# Antibody Fv substitutions against a VapC family toxin

The target was a type II toxin-antitoxin system VapC family toxin from a Deltaproteobacteria bacterium.

Target sequence: MDRRVTSRWLFDTSVYVAVLRDEAFAREFRPRYLRDIPHTHFSSVVAQELLAGARTPRHERQAGALYEPFERARRFVTPSHRVWKETGTLLAALARKQPRLRSKLARGFLNDVLIALSARGIGAAVVTRNGEDFRLIQQFRTFGLDVI

Starting Fv, numbered sequentially along each chain: VH: QVQLQQSDAELVKPGASVKISCKASGYDFDEYVMHWAKQKPEQGLEWIGYIDPNDGDTKYNEKFKGKATLTADKSSSTAYMQLNSLTSEDSAVYFCKRGFQDHWGQGTTLTVSS VL: DIQMTQSPASLSVSVGETVTITCRASENIKNFLAWYQQKQGKSPQLLVYAASNLFDGVPSRFSGSGSGTQYSLKINSLQSEDFGSYYCQHSLVYPRTFGGGTRLEIK

Predicted starting complex, target first:
């Protein structure tokens, strides 16, 4: 082997927010970002979250600069009908198996499930700064998870 | 119910080519990447590569570049692996596998003999 | 490539015994580790994923553990249907290499 080939990656919103808002994190993460970006897909759920959090036209342009190259490169991933149905099934199983966590069925956790199941389909690992939610999802469905 | 039905066993001569099929049912074929693996008798498993049926993207283990070619036909929900310039070292069982670790085809035995 | 060293290569044991199979990765694989069971003439079947999560329908006598470079599959109170071959596989980077396998045979 003359060159190491990295896995497929799918960064969640927490990673992109940290890149944009945390200078120390951005500096430490940059070598990985540059190495991994050719093998990374972008989730439409993440794009939606970044845009929903944009408070100014400048924030909106920053979000666009992150995801638009992936649209052009056809590395953009949108939850399919089946992913939406599986999300419903997973949320129901969680509510049955762990009733104390029923409040986690809020919108933010639903988005995490959509991200995880989309990554699962394309063989990508989720990269996140929020390990708690994704580890819970991983108890119900297989997917790769790299908590940073 | 997810099923991956592979083509029948093949007996071929050295130097020939073969195309092994993997027909998917019970799920949306273009939502998941399809992986392929090789297993020789009394030896371990080797990962060959994957294909993303959605856009045709492929990744290969360097060991199999030039030997294997992965394709997919969305209209028939079928993935294919072509093996070229066959030698006795290619005699093995070949598996297709959906997505991240959860469903395997039944395997296709390839015997390369003169 | 990340090398996966699996041990033992074979093991002869009796029904009811407890067995531990190990895999060592040549570098940290961050729990990107699966265990498969393969019966003779059949395809591999997933037992454990992400190092420690038991796949649906797998009996609770199976468990996975480990982190970093060291991982284990434990089978408590072996049953007759547990004999066969076991493989680990990492999925951190490509190629997604397998361990050499462990043949579990009846004594």
């Amino acid at each position: 082997m003359d060159r190491r080939v990295t896995s497929r990656w799918l960064f969640d919103t927490s990673v992109y927010v940290a890149v944009l808002r945390d200078e120390a994190f951005a500096r430490e993460f940059r070598p990985r970002y540059l190495r991994d970006i050719p093998h990374t897909h972008f989730s439409s759920v993440v794009a939606q979250e970044l845009l929903a959090g944009a408070r100014t036209p400048r924030h909106e342009r920053q979000a666009g600069a992150l995801y638009e190259p992936f649209e052009r490169a056809r590395r953009f991933v949108t939850p399919s009908h089946r992913v939406w149905k599986e999300t419903g099934t997973l949320l129901a199983a969680l509510a049955r198996k762990q009733p104390r966590l029923r409040s986690k069925l809020a919108r933010g956790f639903l988005n995490d499930v959509l991200i995880a199941l989309s990554a699962r389909g394309i063989g990508a690992a989720v990269v996140t700064r929020n390990g708690e939610d994704f580890r819970l999802i991983q108890q119900f469905r297989t997917f790769g998870l790299d908590v940073i | 119910q997810v099923q991956l039905q592979q083509s029948d066993a093949e007996l071929v001569k050295p130097g020939a080519s073969v195309k092994i099929s993997c027909k998917a049912s019970g799920y949306d074929f273009d939502e998941y990447v399809m992986h392929w693996a090789k297993q020789k008798p009394e030896q371990g498993l080797e990962w060959i590569g994957y294909i993303d049926p959605n856009d045709g993207d492929t990744k290969y283990n360097e060991k199999f570049k030039g030997k294997a070619t992965l394709t997919a036909d969305k209209s028939s929900s079928t993935a294919y692996m072509q093996l070229n310039s066959l030698t006795s070292e290619d005699s093995a069982v070949y598996f297709c596998k959906r997505g991240f670790q959860d469903h395997w085809g039944q395997g296709t035995t390839l015997t390369v003999s003169s | 490539d990340i090398q996966m060293t699996q041990s033992p290569a074979s093991l002869s044991v009796s029904v009811g015994e407890t067995v531990t199979i190990t895999c060592r990765a040549s570098e940290n694989i961050k729990n990107f580790l699966a265990w498969y069971q393969q019966k003779q003439g059949k395809s591999p079947q997933l037992l454990v994923y992400a190092a420690s999560n038991l796949f649906d329908g797998v009996p609770s006598r199976f468990s996975g553990s480990g982190s970093g470079t060291q991982y284990s599959l434990k089978i408590n109170s072996l049953q007759s249907e547990d004999f066969g071959s076991y493989y680990c596989q990492h999925s951190l980077v490509y190629p997604r290499t397998f361990g050499g396998g462990t043949r579990l045979e009846i004594k």

All structures and outcomes below were computed, and none was confirmed by experiment.

## The target's N-terminal segment

The heavy D52E variant was set against the starting design, and its predicted binding was far inferior. In CDR-H2, heavy D52 had rested against target R8 and formed a salt bridge with it, whereas the variant could not be placed reliably on the target. Glutamate keeps the charge but holds it one carbon farther out, so the longer acid may have fitted poorly.

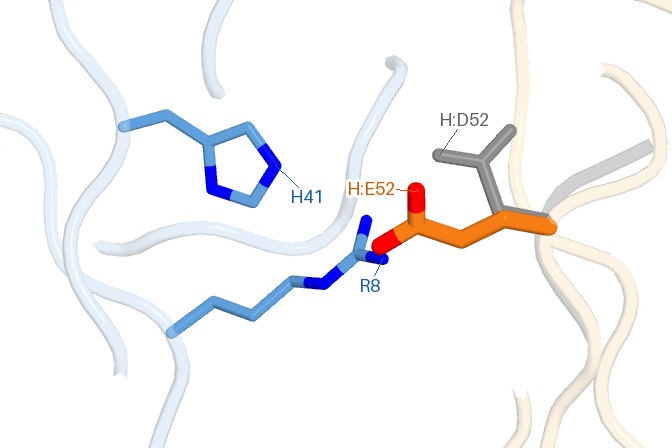
Heavy D52E overlaid on the earlier pose near target R8 and H41, with the old side chain gray, the new one orange and target residues blue. Here and below, any dashes link polar atoms that lie close in one sampled model; the description keeps to bonds found in a majority of the models.

Light L92D + Y94A was assessed next, and the predicted verdict was a large loss. In CDR-L3, light L92 had only grazed target S7 and W9, while light Y94 had lain against S7 and made a backbone-to-backbone hydrogen bond with target V5. No dependable complex emerged. The added charge, the missing ring or both could have been responsible.

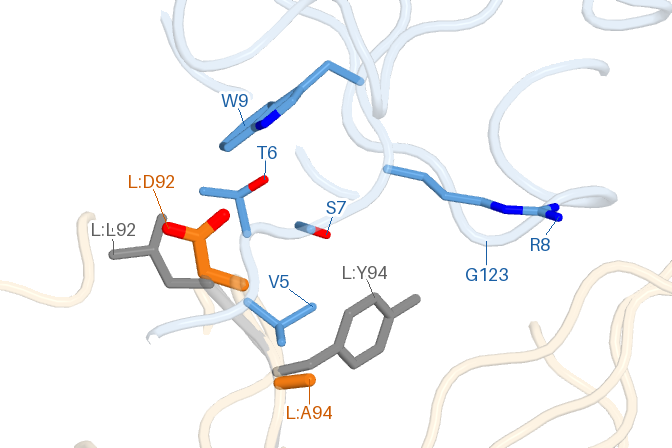
Light L92D + Y94A overlaid on the earlier pose, with target V5 to W9 and G123.

## The surface around target T142

Introducing heavy F100L + light Y49K gave much looser predicted binding. Heavy F100, in CDR-H3, had contacted target G123 and made a backbone hydrogen bond to target T142. The framework residue light Y49 had covered target Q138, R141 and T142 and hydrogen-bonded to the Q138 backbone. With both rings gone, the binding mode was uncertain, and the two effects could not be separated.

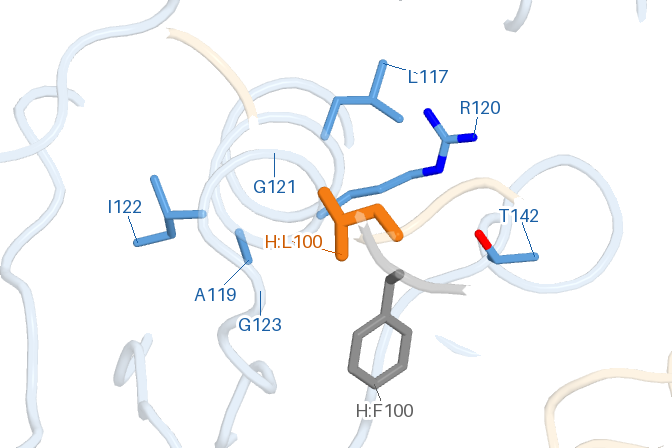
Heavy F100L superimposed on the earlier pose, with target R120 to G123 and T142.

Under light F55M, modelled binding was worse. This CDR-L2 phenylalanine had leaned on target T142, and the variant yielded no trustworthy placement. Methionine is also hydrophobic, but its flexible chain may have been a poor replacement for a flat, rigid ring.

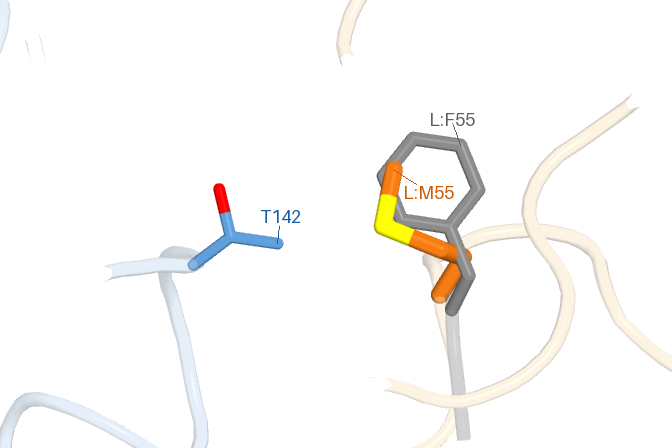
Light F55M beside target T142.

## CDR-L3 and CDR-L1

The interaction made by light Y94P lost much of its predicted strength against the current lead, still the starting design. No reliable structure was obtained. Proline lacks an amide hydrogen and constrains the backbone, so it could have disrupted the pairing with target V5 as well as removing the ring from target S7.

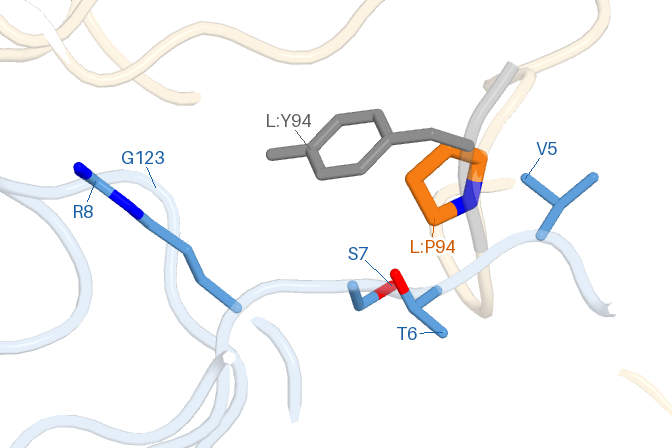
Light Y94P with target V5 to R8 and G123.

The light V93Y variant was compared with the current lead, and its predicted binding was far superior. Valine had touched target T6, whereas tyrosine reached target R4 and W9. An aromatic ring suits both arginine and tryptophan neighbours, and this broader contact probably outweighed the packing lost between heavy E31 and target S80. The variant became the current lead.

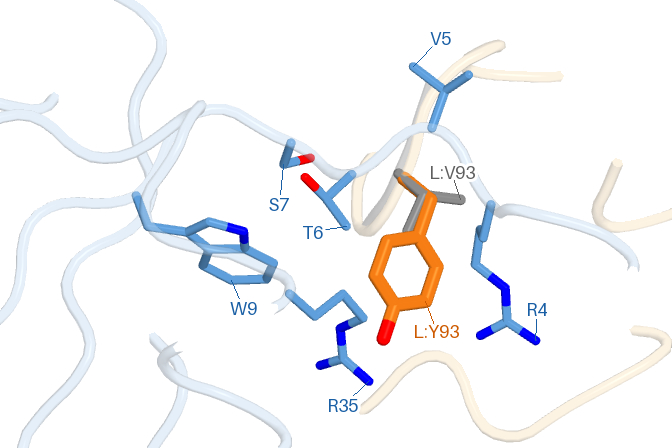
Light V93Y among target R4, T6, W9 and R35.

For light K30Y, the computed verdict was a large loss. This CDR-L1 lysine had formed a salt bridge with target D146, although it also lay near the like charge of target R32. The tyrosine variant had no well-defined position on the target, suggesting that the salt bridge mattered more than any relief from repulsion.

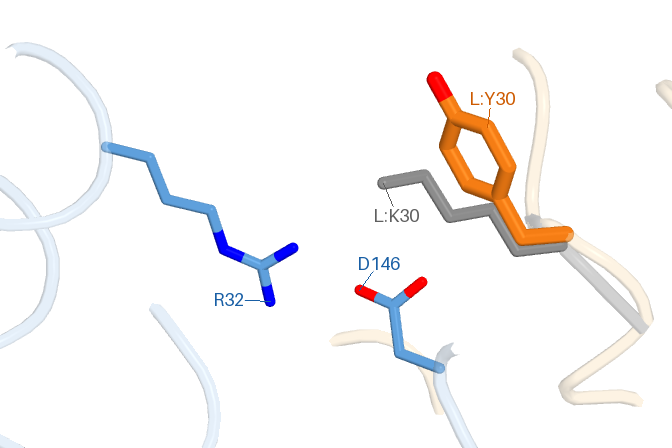
Light K30Y overlaid on the earlier pose, with target R32 and D146.

Introducing light L92F loosened predicted binding. In the current lead, light L92 made a backbone hydrogen bond to target S7, and phenylalanine kept it without adding anything. The contacts did not explain the decline.

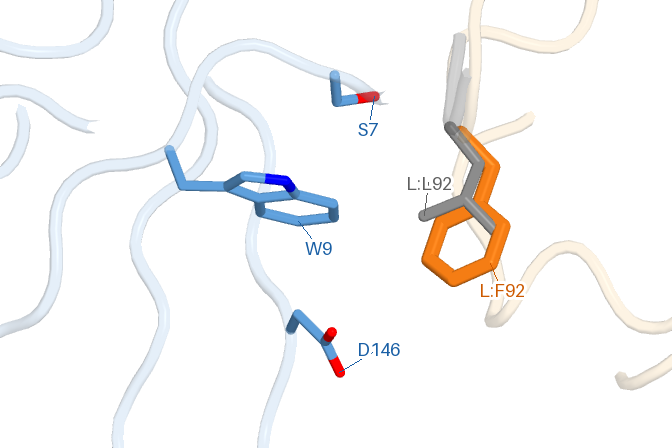
Light L92F near target S7, W9 and D146.

## CDR-H1 and target R82

Under heavy Y32F, predicted binding was better. The tyrosine had hydrogen-bonded to target R82 and lain against both R82 and G121. Phenylalanine kept that packing without the hydrogen bond, while neighbouring heavy E31 stopped packing against R82. The ring therefore appeared to be the useful part, and the hydroxyl may not have repaid the cost of shedding water. The substitution joined light V93Y in the current lead.

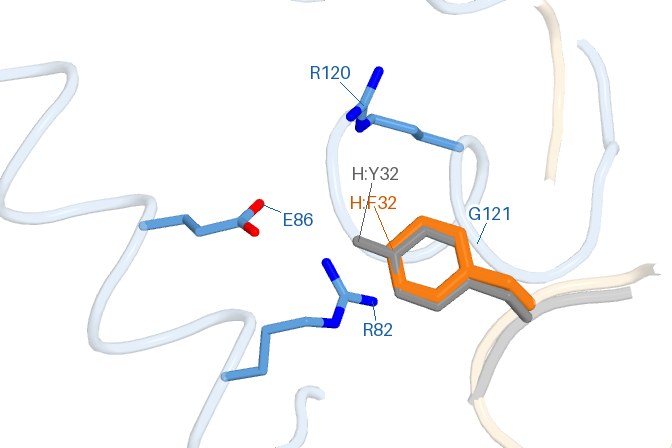
Heavy Y32F with target R82, E86, R120 and G121.

The heavy F32N variant lost predicted strength against the current lead. Asparagine still touched target G121 but no longer met target R82. That arginine also lost its salt bridge with heavy E31 and paired instead with heavy D28, which gained a hydrogen bond to target S80. The new polar contacts apparently did not compensate, supporting a role for the ring.

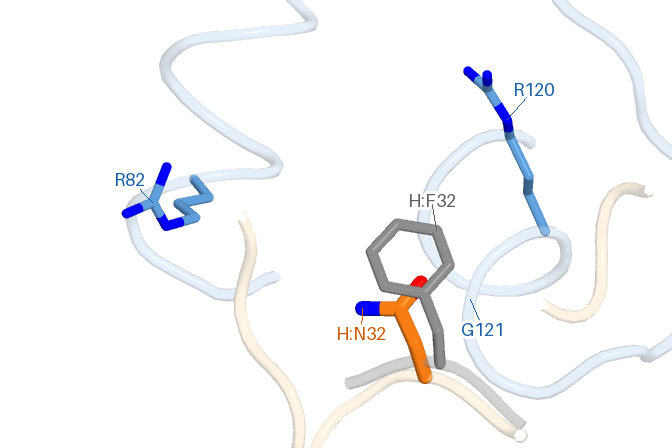
Heavy F32N with target R82, R120 and G121.

Set against the current lead, heavy E31L was far inferior in predicted binding. Glutamate had supplied a hydrogen bond to target S80 and a salt bridge to target R82, while leucine merely rested on S80. Heavy D28 again paired with R82, and heavy F32 exchanged its contact with R82 for one with target R120. The acid at heavy 28 thus seemed unable to stand in for the one at 31.

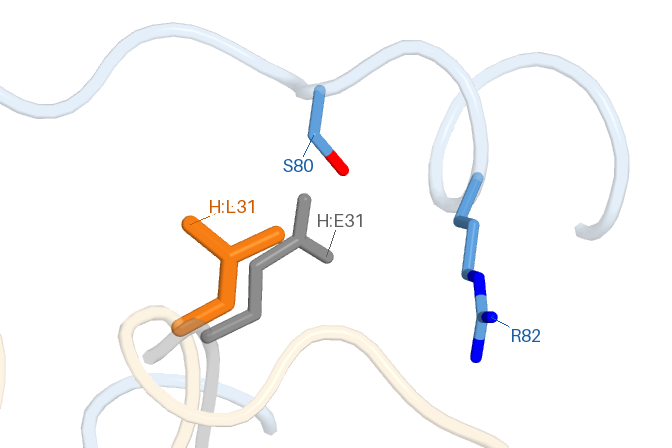
Heavy E31L beside target S80 and R82.

## CDR-H2 and the light-chain face around target Q138 to D146

Heavy D52S + light F32L was evaluated, and the predicted verdict was a loss. Serine gave up the salt bridge with target R8 and scarcely reached it. In CDR-L1, light F32 had spanned target A125, G144, L145 and D146, but leucine covered only G144 and L145. Gains elsewhere, including hydrogen bonds from light N53 and Y94 to the backbones of target Q138 and G123 respectively, did not offset the change. This pair alone could not assign the loss to either substitution.

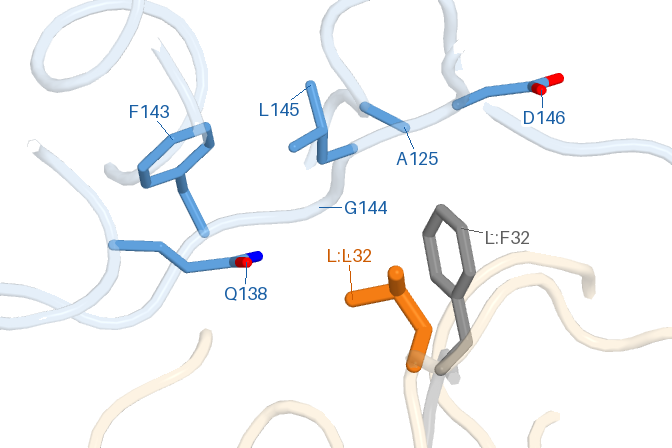
Light F32L with target A125, Q138 and F143 to D146.

Introducing light F32H led to looser modelled binding. Histidine retained target G144 and L145 and added a hydrogen bond to the L145 backbone, but lost A125 and D146. Broad nonpolar coverage of this patch seemed more valuable than the extra polar bond.

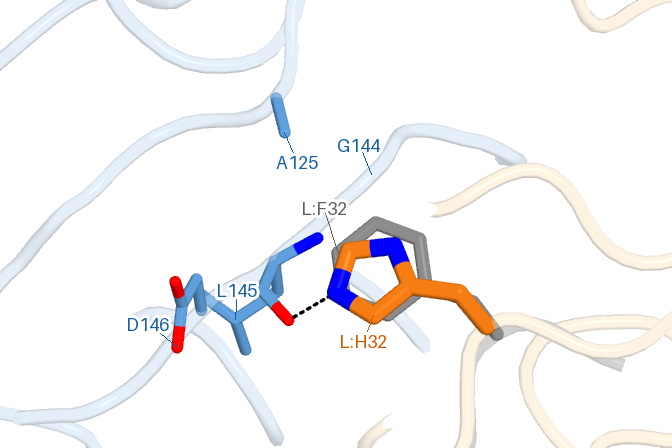
Light F32H against target A125, G144, L145 and D146.

Under light F32L alone, predicted binding was far worse. No credible complex was obtained, consistent with a need for the flat phenyl ring across target A125 and G144 to D146. The same substitution had done less harm alongside heavy D52S, hinting that serine softened the loss, although the contacts did not show how.

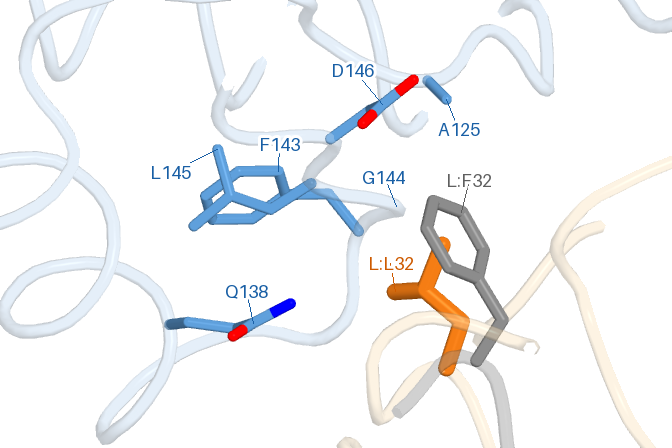
Light F32L superimposed on the earlier pose, with target A125, Q138 and F143 to D146.

The light Y49K variant lost a great deal of predicted strength against the current lead. Its placement was unresolved, as when it had accompanied heavy F100L, so this substitution was damaging by itself. Lysine removed the ring that had covered target Q138, R141 and T142, and may also have brought an unfavourable positive charge near R141.

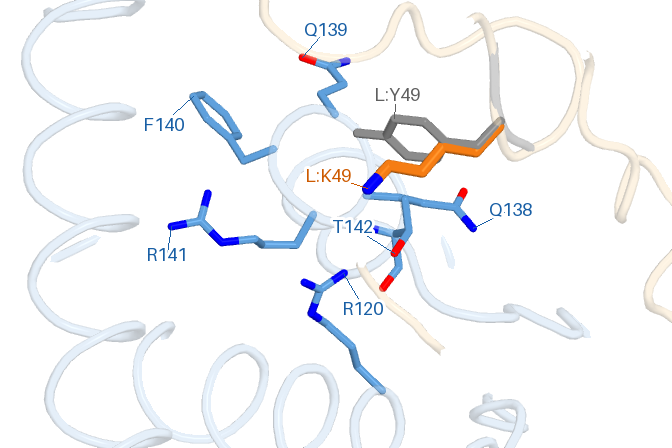
Light Y49K overlaid on the earlier pose, with target R120 and Q138 to T142.

## The strand at target R8 and W9

When heavy Y50L was set against the current lead, predicted binding was about the same. This CDR-H2 tyrosine had packed against target R8 and hydrogen-bonded to it, whereas leucine made no consistent target contact. Heavy E31 gained packing against target R82. Either the tyrosine contributed little or that gain balanced its removal. The substitution was not carried forward.

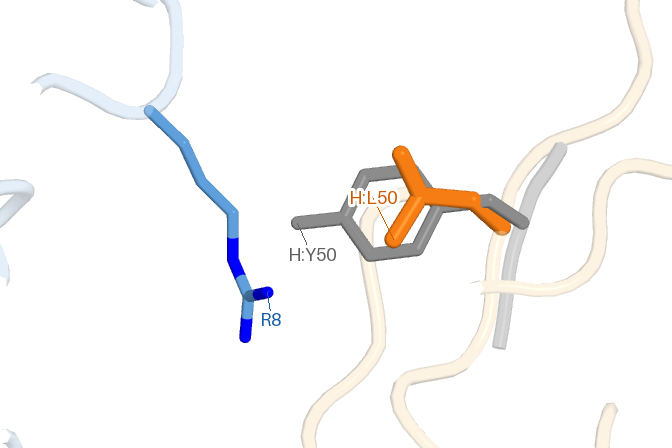
Heavy Y50L near target R8.

For heavy D52L + light L92W, the predicted verdict was a gain. Heavy L52 traded the salt bridge with target R8 for hydrophobic contact with target I122. Light W92 kept the backbone hydrogen bond to target S7 and extended onto target W9 and D146, which phenylalanine had not done. Elsewhere, heavy D28 and E31 gained packing against target R82, heavy V33 met target G123, and light K30 no longer sat close to target R32. Added nonpolar contact plausibly helped, but neither substitution was tested alone. Both were retained.

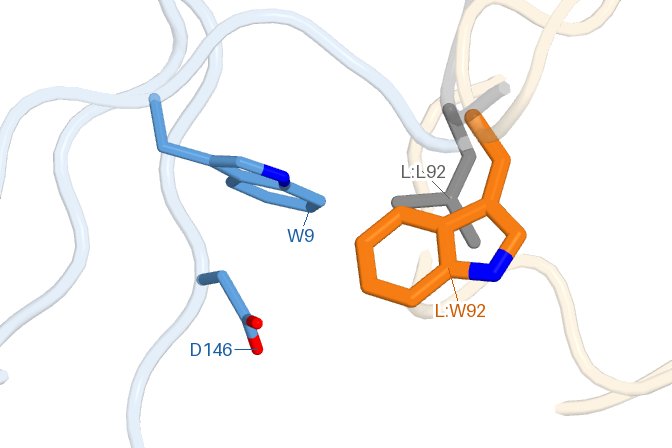
Light L92W with target W9 and D146.

## The whole interface

The best design carried heavy Y32F + D52L and light L92W + V93Y. It had a confidently modelled interface and far better predicted binding than the start.

Final sequence: VH: QVQLQQSDAELVKPGASVKISCKASGYDFDEFVMHWAKQKPEQGLEWIGYILPNDGDTKYNEKFKGKATLTADKSSSTAYMQLNSLTSEDSAVYFCKRGFQDHWGQGTTLTVSS VL: DIQMTQSPASLSVSVGETVTITCRASENIKNFLAWYQQKQGKSPQLLVYAASNLFDGVPSRFSGSGSGTQYSLKINSLQSEDFGSYYCQHSWYYPRTFGGGTRLEIK

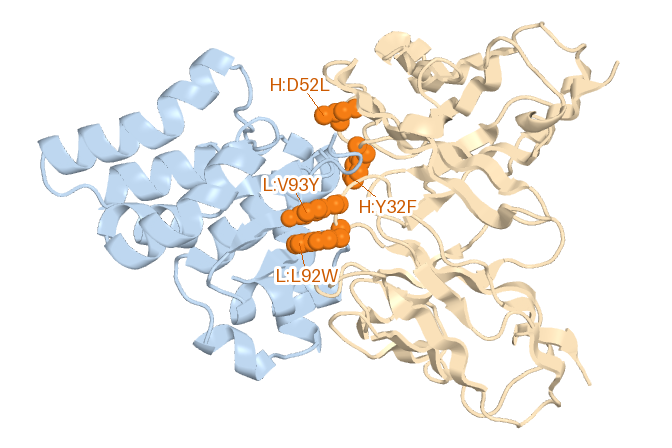
The final complex, with the target pale blue, the binder pale orange and side chains that differ from the start as orange spheres.

On the light chain, the predictions favored aromatic side chains. Tyrosine at 93, against target R4 and W9, gave the clearest gain, and in the final complex it also touched target T6 and hydrogen-bonded to target R35. Light F32 over target A125 and G144 to D146, light Y49 and F55 around target T142, and light Y94 along target V5 and S7 were all best left in place. On the heavy chain, phenylalanine at 32 was preferred to tyrosine or asparagine beside target R82 and G121.

The predictions also favored keeping an acid at heavy 31 for target R82 and a base at light 30 for target D146. The contacts of heavy 50 and 52 with target R8 appeared more expendable: heavy 50 tolerated leucine, and leucine at heavy 52 was favored together with tryptophan at light 92. The changes to avoid were glutamate at heavy 52, phenylalanine at light 92, proline at light 94, uncharged replacements at heavy 31 or light 30, and smaller or more flexible side chains in place of the light chain's interface rings.